# Fitting a nanobody to a streptococcal thioesterase domain

A surface that mixes nonpolar, polar and charged side chains poses a chemical problem: a binder must cover the oily patches while replacing the hydrogen bonds that buried polar groups once made with water. Here that surface belongs to a thioesterase domain-containing protein from Streptococcus, and the binder is a nanobody.

Target sequence: MSDNHLHEIRVFENFDMVSFEKGHVIVTTEVVDKSLNYYGFAHGGYIFTLCDQISGLVSISTGFDAVTLQSSINYLKSGKLGDTLLIDGRCVHDGRTTKVVDVTVTNQLKQEVAKATFTMFVTGKRKDD

Starting nanobody: QVQLVESGGGLVQPGGSLRLSCVDSRSISGYLYLNWYRQAPGKERELVAALIGGRRIYYADSVKGRFTISRDNAKNTVYLQMRDLKPEDTAVYYCNLEGRRPSDPSPWGQGTQVTVSS

All structures and effects on binding are computed, and none has been tested by experiment. Each variant is made from, and compared with, the working design, meaning the best so far. Residues belong to the nanobody unless marked as the target's.

## 1. Y33F and I52T

In CDR1, Y33 hydrogen-bonds to target T106 and rests against target K110. In CDR2, I52 contacts target T84 and Q108. What happens when Y33F removes a hydroxyl and I52T adds one?

Prediction: Binding is greatly impaired, and modeling finds no reliable pose. Losing the hydrogen bond, the nonpolar packing or both may be responsible.

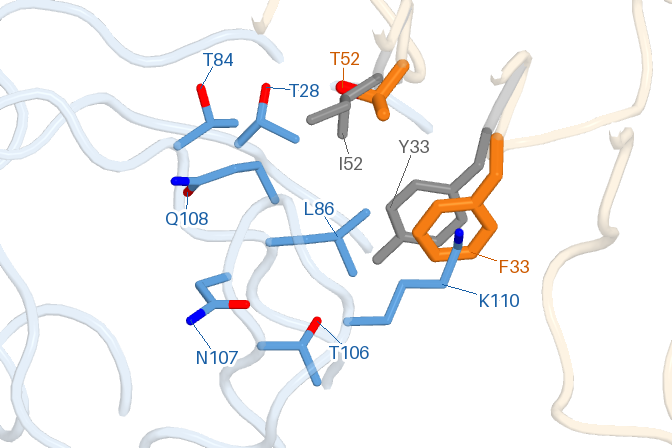
Y33F and I52T with target T84, T106, Q108 and K110, showing old side chains in gray, new ones in orange and target residues in blue. Here and below, any dashes link polar atoms that lie close in one sampled model; only those that persist from model to model count as bonds in the text.

## 2. E98K and R101N

In CDR3, E98 forms a salt bridge with target K110, while R101 pairs with target E21 but lies near the positive target R90. What follows from reversing the first charge and neutralizing the second?

Prediction: Affinity is expected to drop sharply, with no dependable complex. One possible cause is repulsion between K98 and target K110.

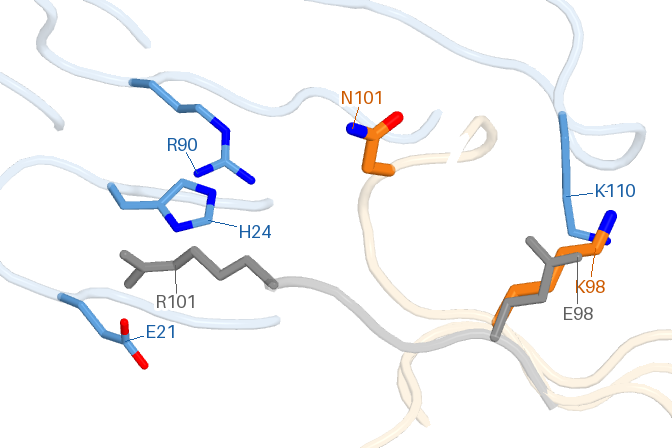
E98K and R101N with target E21, R90 and K110.

## 3. G53L and R100V

G53 in CDR2 grazes target V18, and R100 in CDR3 has no consistent partner. Do nonpolar side chains suit these positions?

Prediction: This variant is far inferior by the score, and its placement is uncertain. The sparse original contacts do not explain why.

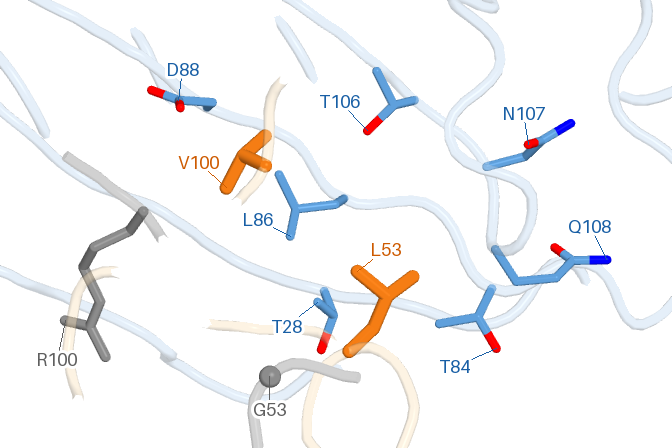
G53L and R100V with target T28, L86 and D88.

## 4. I52Q and R101Y

I52 lies against target T84 and Q108, and R101 pairs with target E21. How do an amide at 52 and an aromatic ring at 101 fare?

Prediction: The pair is predicted to impair binding severely, leaving no trustworthy pose. Glutamine may be costly to bury in isoleucine's place, though its effect is not isolated.

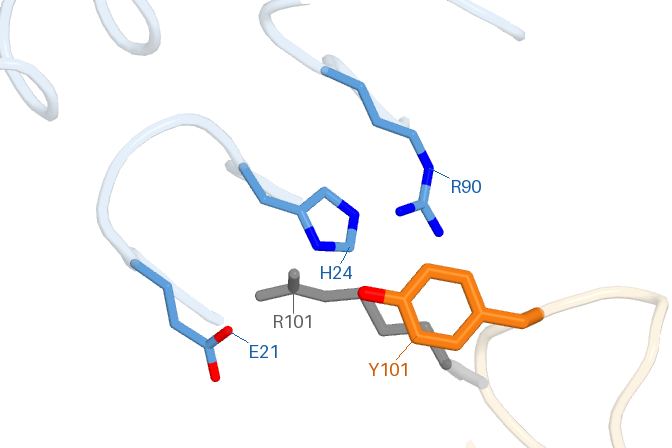
R101Y with target E21, H24 and R90.

## 5. G53R and R101Y

G53 lightly touches target V18, while R101 sits near target E21 and R90. What if the same tyrosine substitution comes with arginine at 53?

Prediction: Much lower affinity is expected, and no clear binding mode emerges. Position 53 may need glycine's small size or flexibility, but R101Y could also contribute.

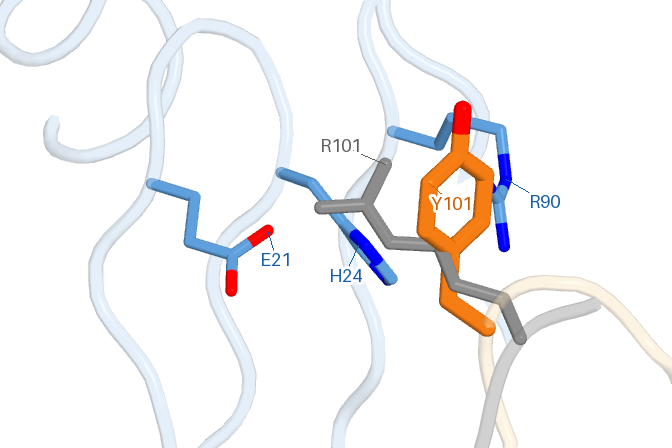
R101Y with target E21, H24 and R90.

## 6. Y33V and R101L

Y33 hydrogen-bonds to target T106, and R101 forms a salt bridge with target E21. Can aliphatic side chains stand in for both?

Prediction: By the score, the variant is far inferior, with no settled pose. Valine probably cannot reproduce the tyrosine's reach, and it has no hydroxyl.

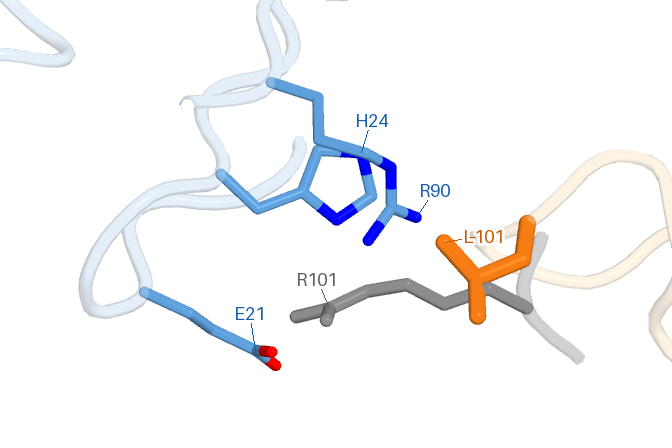
R101L with target E21, H24 and R90.

## 7. Y33A and Y58I

Y33 meets target T106 and K110, while Y58 in CDR2 covers target Q108 and L109. What comes of making both smaller?

Prediction: Binding is predicted to suffer greatly, and the complex becomes uncertain. Removing two rings likely sacrifices packing along one target loop.

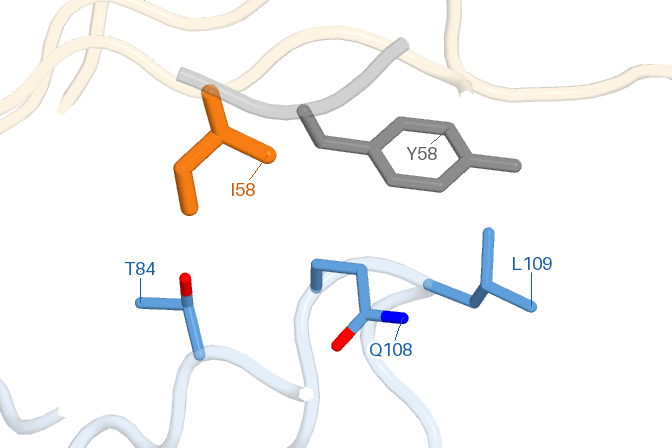
Y58I with target T84, Q108 and L109.

## 8. N35M and I52R

N35 in CDR1 brushes target K110, and I52 contacts target T84 and Q108. How does the interface respond to longer side chains?

Prediction: These substitutions are expected to reduce affinity steeply. No reliable pose remains, perhaps because of crowding or the burial of arginine's charge.

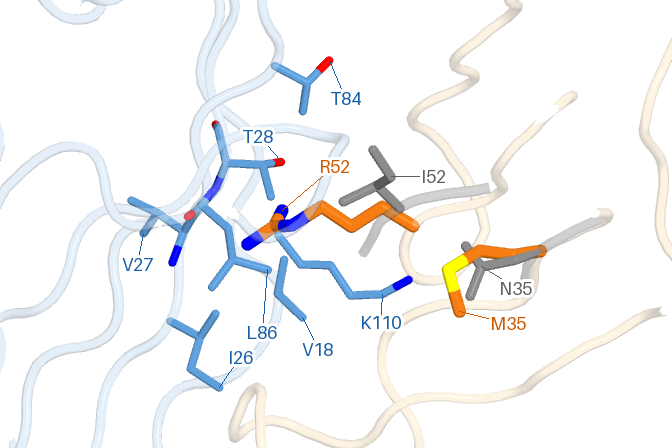
N35M and I52R with target T84, L86 and K110.

## 9. L32V and I52H

L32 in CDR1 leans on target I26, and I52 on target T84 and Q108. What if the first is shortened and the second becomes a polar ring?

Prediction: The result is far inferior by the score and cannot be placed with confidence. Either substitution could loosen the nonpolar fit.

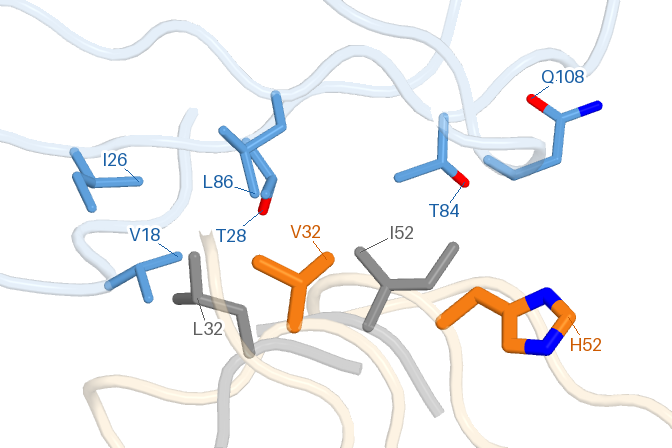
L32V and I52H with target I26, T84 and Q108.

## 10. Y33W and R56W

Y33 hydrogen-bonds to target T106. R56 in CDR2 forms a salt bridge with target D16 and hydrogen bonds with target T28 and the target N14 backbone. Does tryptophan suit both sites?

Prediction: A large loss of affinity is expected, without a dependable pose. Tryptophan lacks arginine's charge and multiple donors, and may also be too bulky at 33.

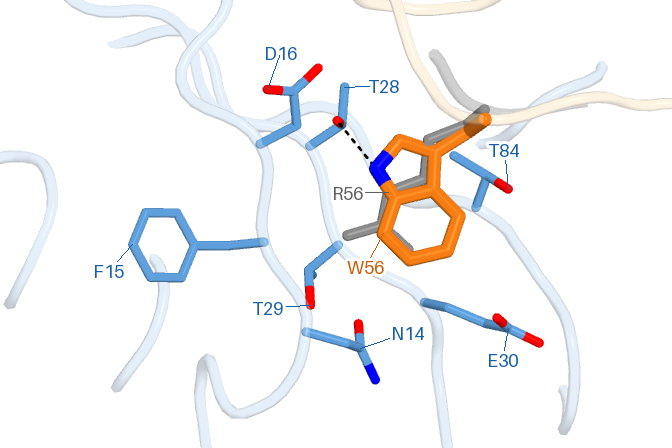
R56W with target N14, D16 and T28.

## 11. Y33S and I57R

Y33 touches target T106 and K110, whereas I57 in CDR2 makes no lasting contact. What do serine and arginine do here?

Prediction: The variant is inferior by the score, though less drastically than the earlier ones. S33 hydrogen-bonds to target K110, and R57 finds no steady partner. The new bond apparently falls short of replacing the tyrosine's contacts.

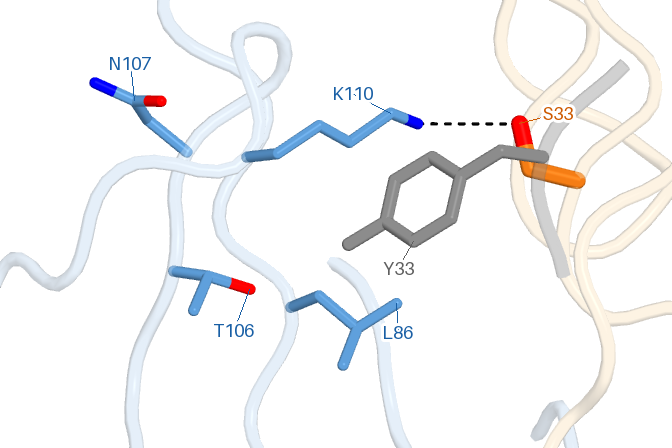
Y33S with target L86, T106 and K110.

## 12. Y58L and E98D

Y58 rests on target Q108 and L109, and E98 pairs with target K110. Is it enough to keep one hydrophobic and the other acidic?

Prediction: Binding is predicted to be strongly impaired, with no clear pose. Leucine may miss the ring's flat contact, or the shorter acid may misplace its charge.

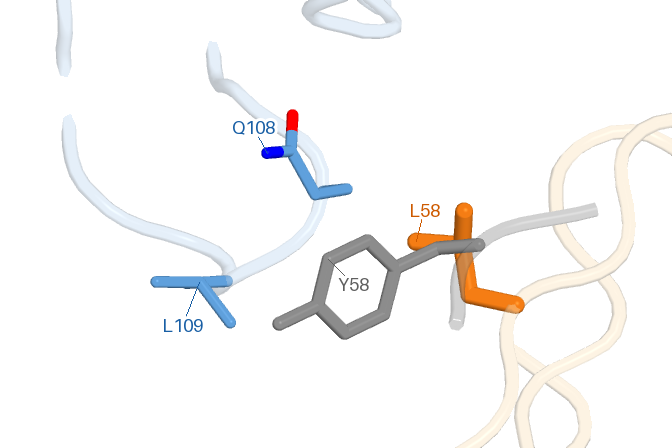
Y58L with target Q108 and L109.

## 13. N35L and R101I

N35 just reaches target K110, and R101 pairs with target E21. What happens when both become nonpolar?

Prediction: Expected affinity falls sharply, and the pose is unresolved. Leucine may be a poor neighbor for the charged tip of target K110.

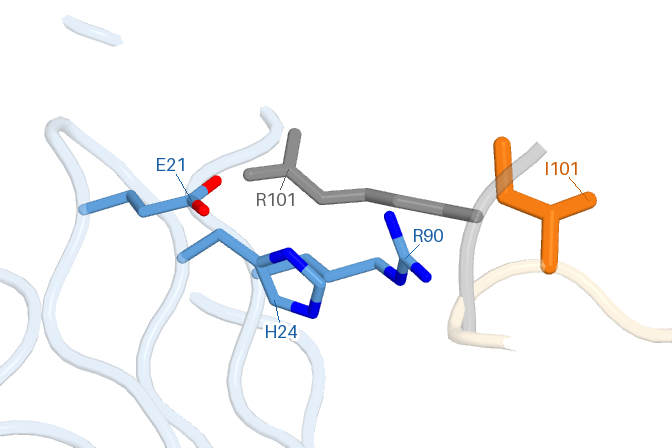
R101I with target E21, H24 and R90.

## 14. E98G and R101D

E98 forms a salt bridge with target K110, and R101 lies near both target E21 and R90. What follows from removing the first side chain and reversing the second's charge?

Prediction: The pair is predicted to improve binding and enters the working design. G98 only grazes target K110, and D101 has no steady contact. Y33 gains packing against target L86 and Q108 and a hydrogen bond to the target N107 backbone, while Y58 loses its contact with target L109.

Relieving repulsion from target R90, or making CDR3 more flexible, may allow a fit that outweighs the lost salt bridges. Neither substitution can be credited alone.

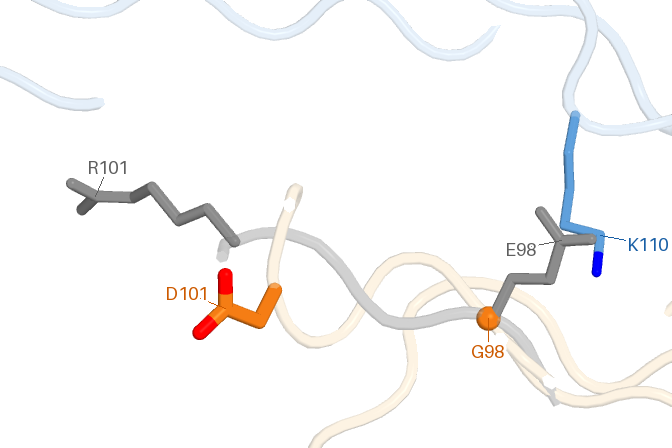
E98G and R101D with target K110.

## 15. N35Y and N96G

N35 now hydrogen-bonds to the target Q108 backbone, and N96 in CDR3 to target K110. How does enlarging one and trimming the other work out?

Prediction: This variant is far inferior by the score. Y35 keeps the backbone bond, but G96 has no steady contact. Although the D101 backbone gains a bond to target K110, I52 leaves target L86 and R56 loses its hydrogen bond to target T28. These changes suggest a shift that unsettles CDR2.

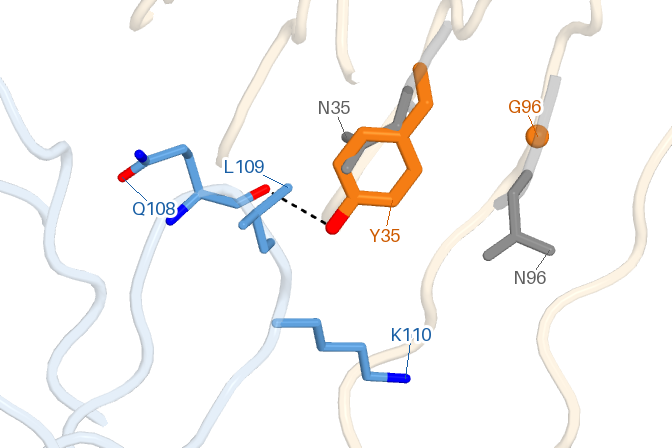
N35Y and N96G with target Q108, L109 and K110.

## 16. N96D and L97N

N96 hydrogen-bonds to target K110, which neighboring L97 only skims. What do an acid at 96 and an amide at 97 bring?

Prediction: Together they are expected to enhance affinity, and both are carried forward. D96 forms a salt bridge with target K110, while N97 has no lasting partner. R100 now packs and forms a salt bridge with target D88, despite approaching the positive target R90.

Aspartate adds charge while keeping nearly the shape of asparagine, which plausibly suits the lysine. L97N could also help by reshaping the loop.

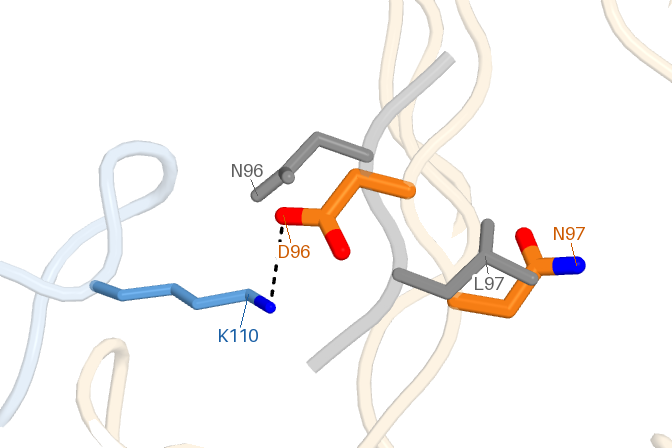
N96D and L97N with target K110.

## 17. I52A and G99M

I52 now nestles among target T84, L86 and Q108, while G99 in CDR3 brushes target K110. Can bulk move from the first position to the second?

Prediction: Binding is predicted to weaken greatly, and no reliable complex appears. Alanine may leave a gap, and methionine may crowd CDR3.

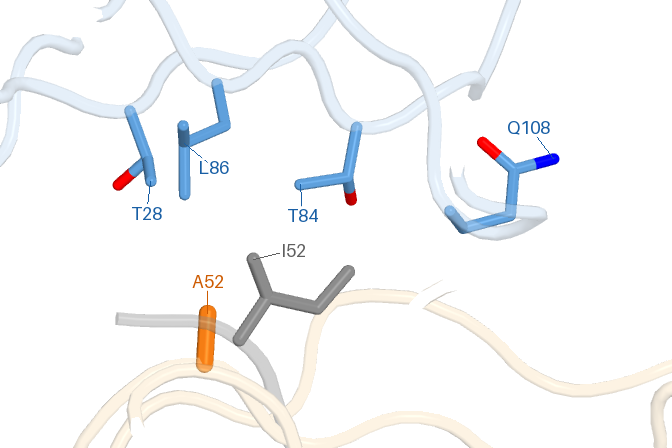
I52A with target T84, L86 and Q108.

## 18. L32V and R56L

L32 covers target I26 and L86, and R56 bonds with target N14, D16 and T28. How do shorter, nonpolar replacements compare?

Prediction: They are expected to reduce affinity markedly, leaving the pose uncertain. Leucine's inability to make arginine's polar bonds is a likely cause, possibly compounded by shorter reach at 32.

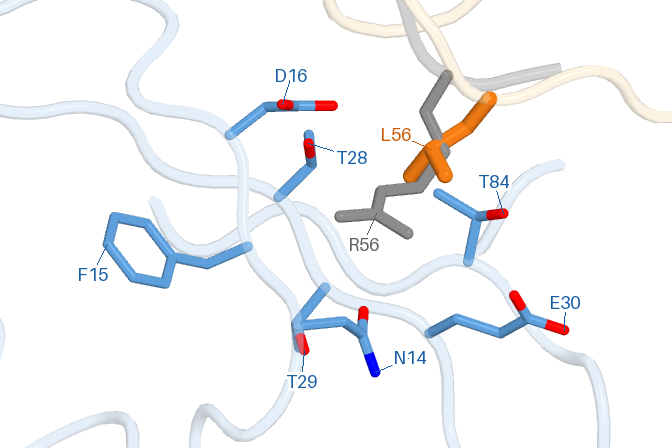
R56L with target N14, D16 and T28.

## What this target wants from a binder

The best design is variant 16, which carries N96D, L97N, E98G and R101D. It is far superior to the start by the score, and its interface is modeled with confidence.

Final nanobody: QVQLVESGGGLVQPGGSLRLSCVDSRSISGYLYLNWYRQAPGKERELVAALIGGRRIYYADSVKGRFTISRDNAKNTVYLQMRDLKPEDTAVYYCDNGGRDPSDPSPWGQGTQVTVSS

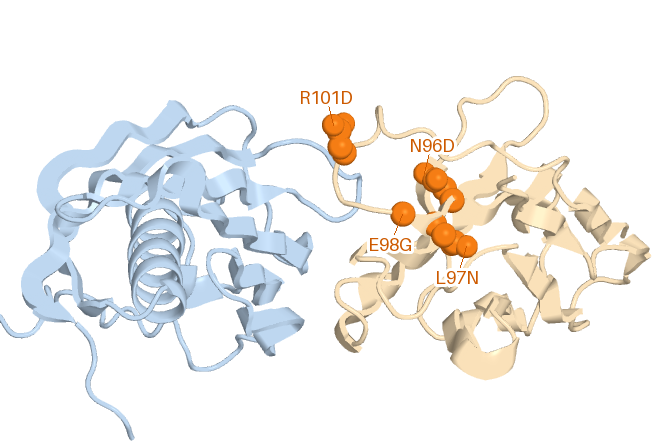
The final complex, with the target in pale blue, the nanobody in pale orange and side chains that differ from the start as orange spheres.

The predictions favor keeping nonpolar L32 and I52 over the target patch formed by I26, T84 and L86. They favor tyrosine at 33, where it combines ring packing with hydrogen bonds to target T106 and the target N107 backbone. Along the adjoining target loop, N35 offers a small polar group to the backbone of target Q108, while Y58 and framework L47 supply packing.

The favored charges are arginines at 55 and 56 for target D16, aspartate at 96 for target K110, and arginine at 100 for target D88. R56 also donates hydrogen bonds to target N14 and T28. Glycine at 98 with aspartate at 101 is preferred to the original pair, so a salt bridge is not always worth keeping.

The predictions argue against shrinking I52 or making it polar, replacing Y33, R56 or Y58, and adding bulk at 35 or 53. Because every variant changes two residues, each of these position-specific preferences remains an inference.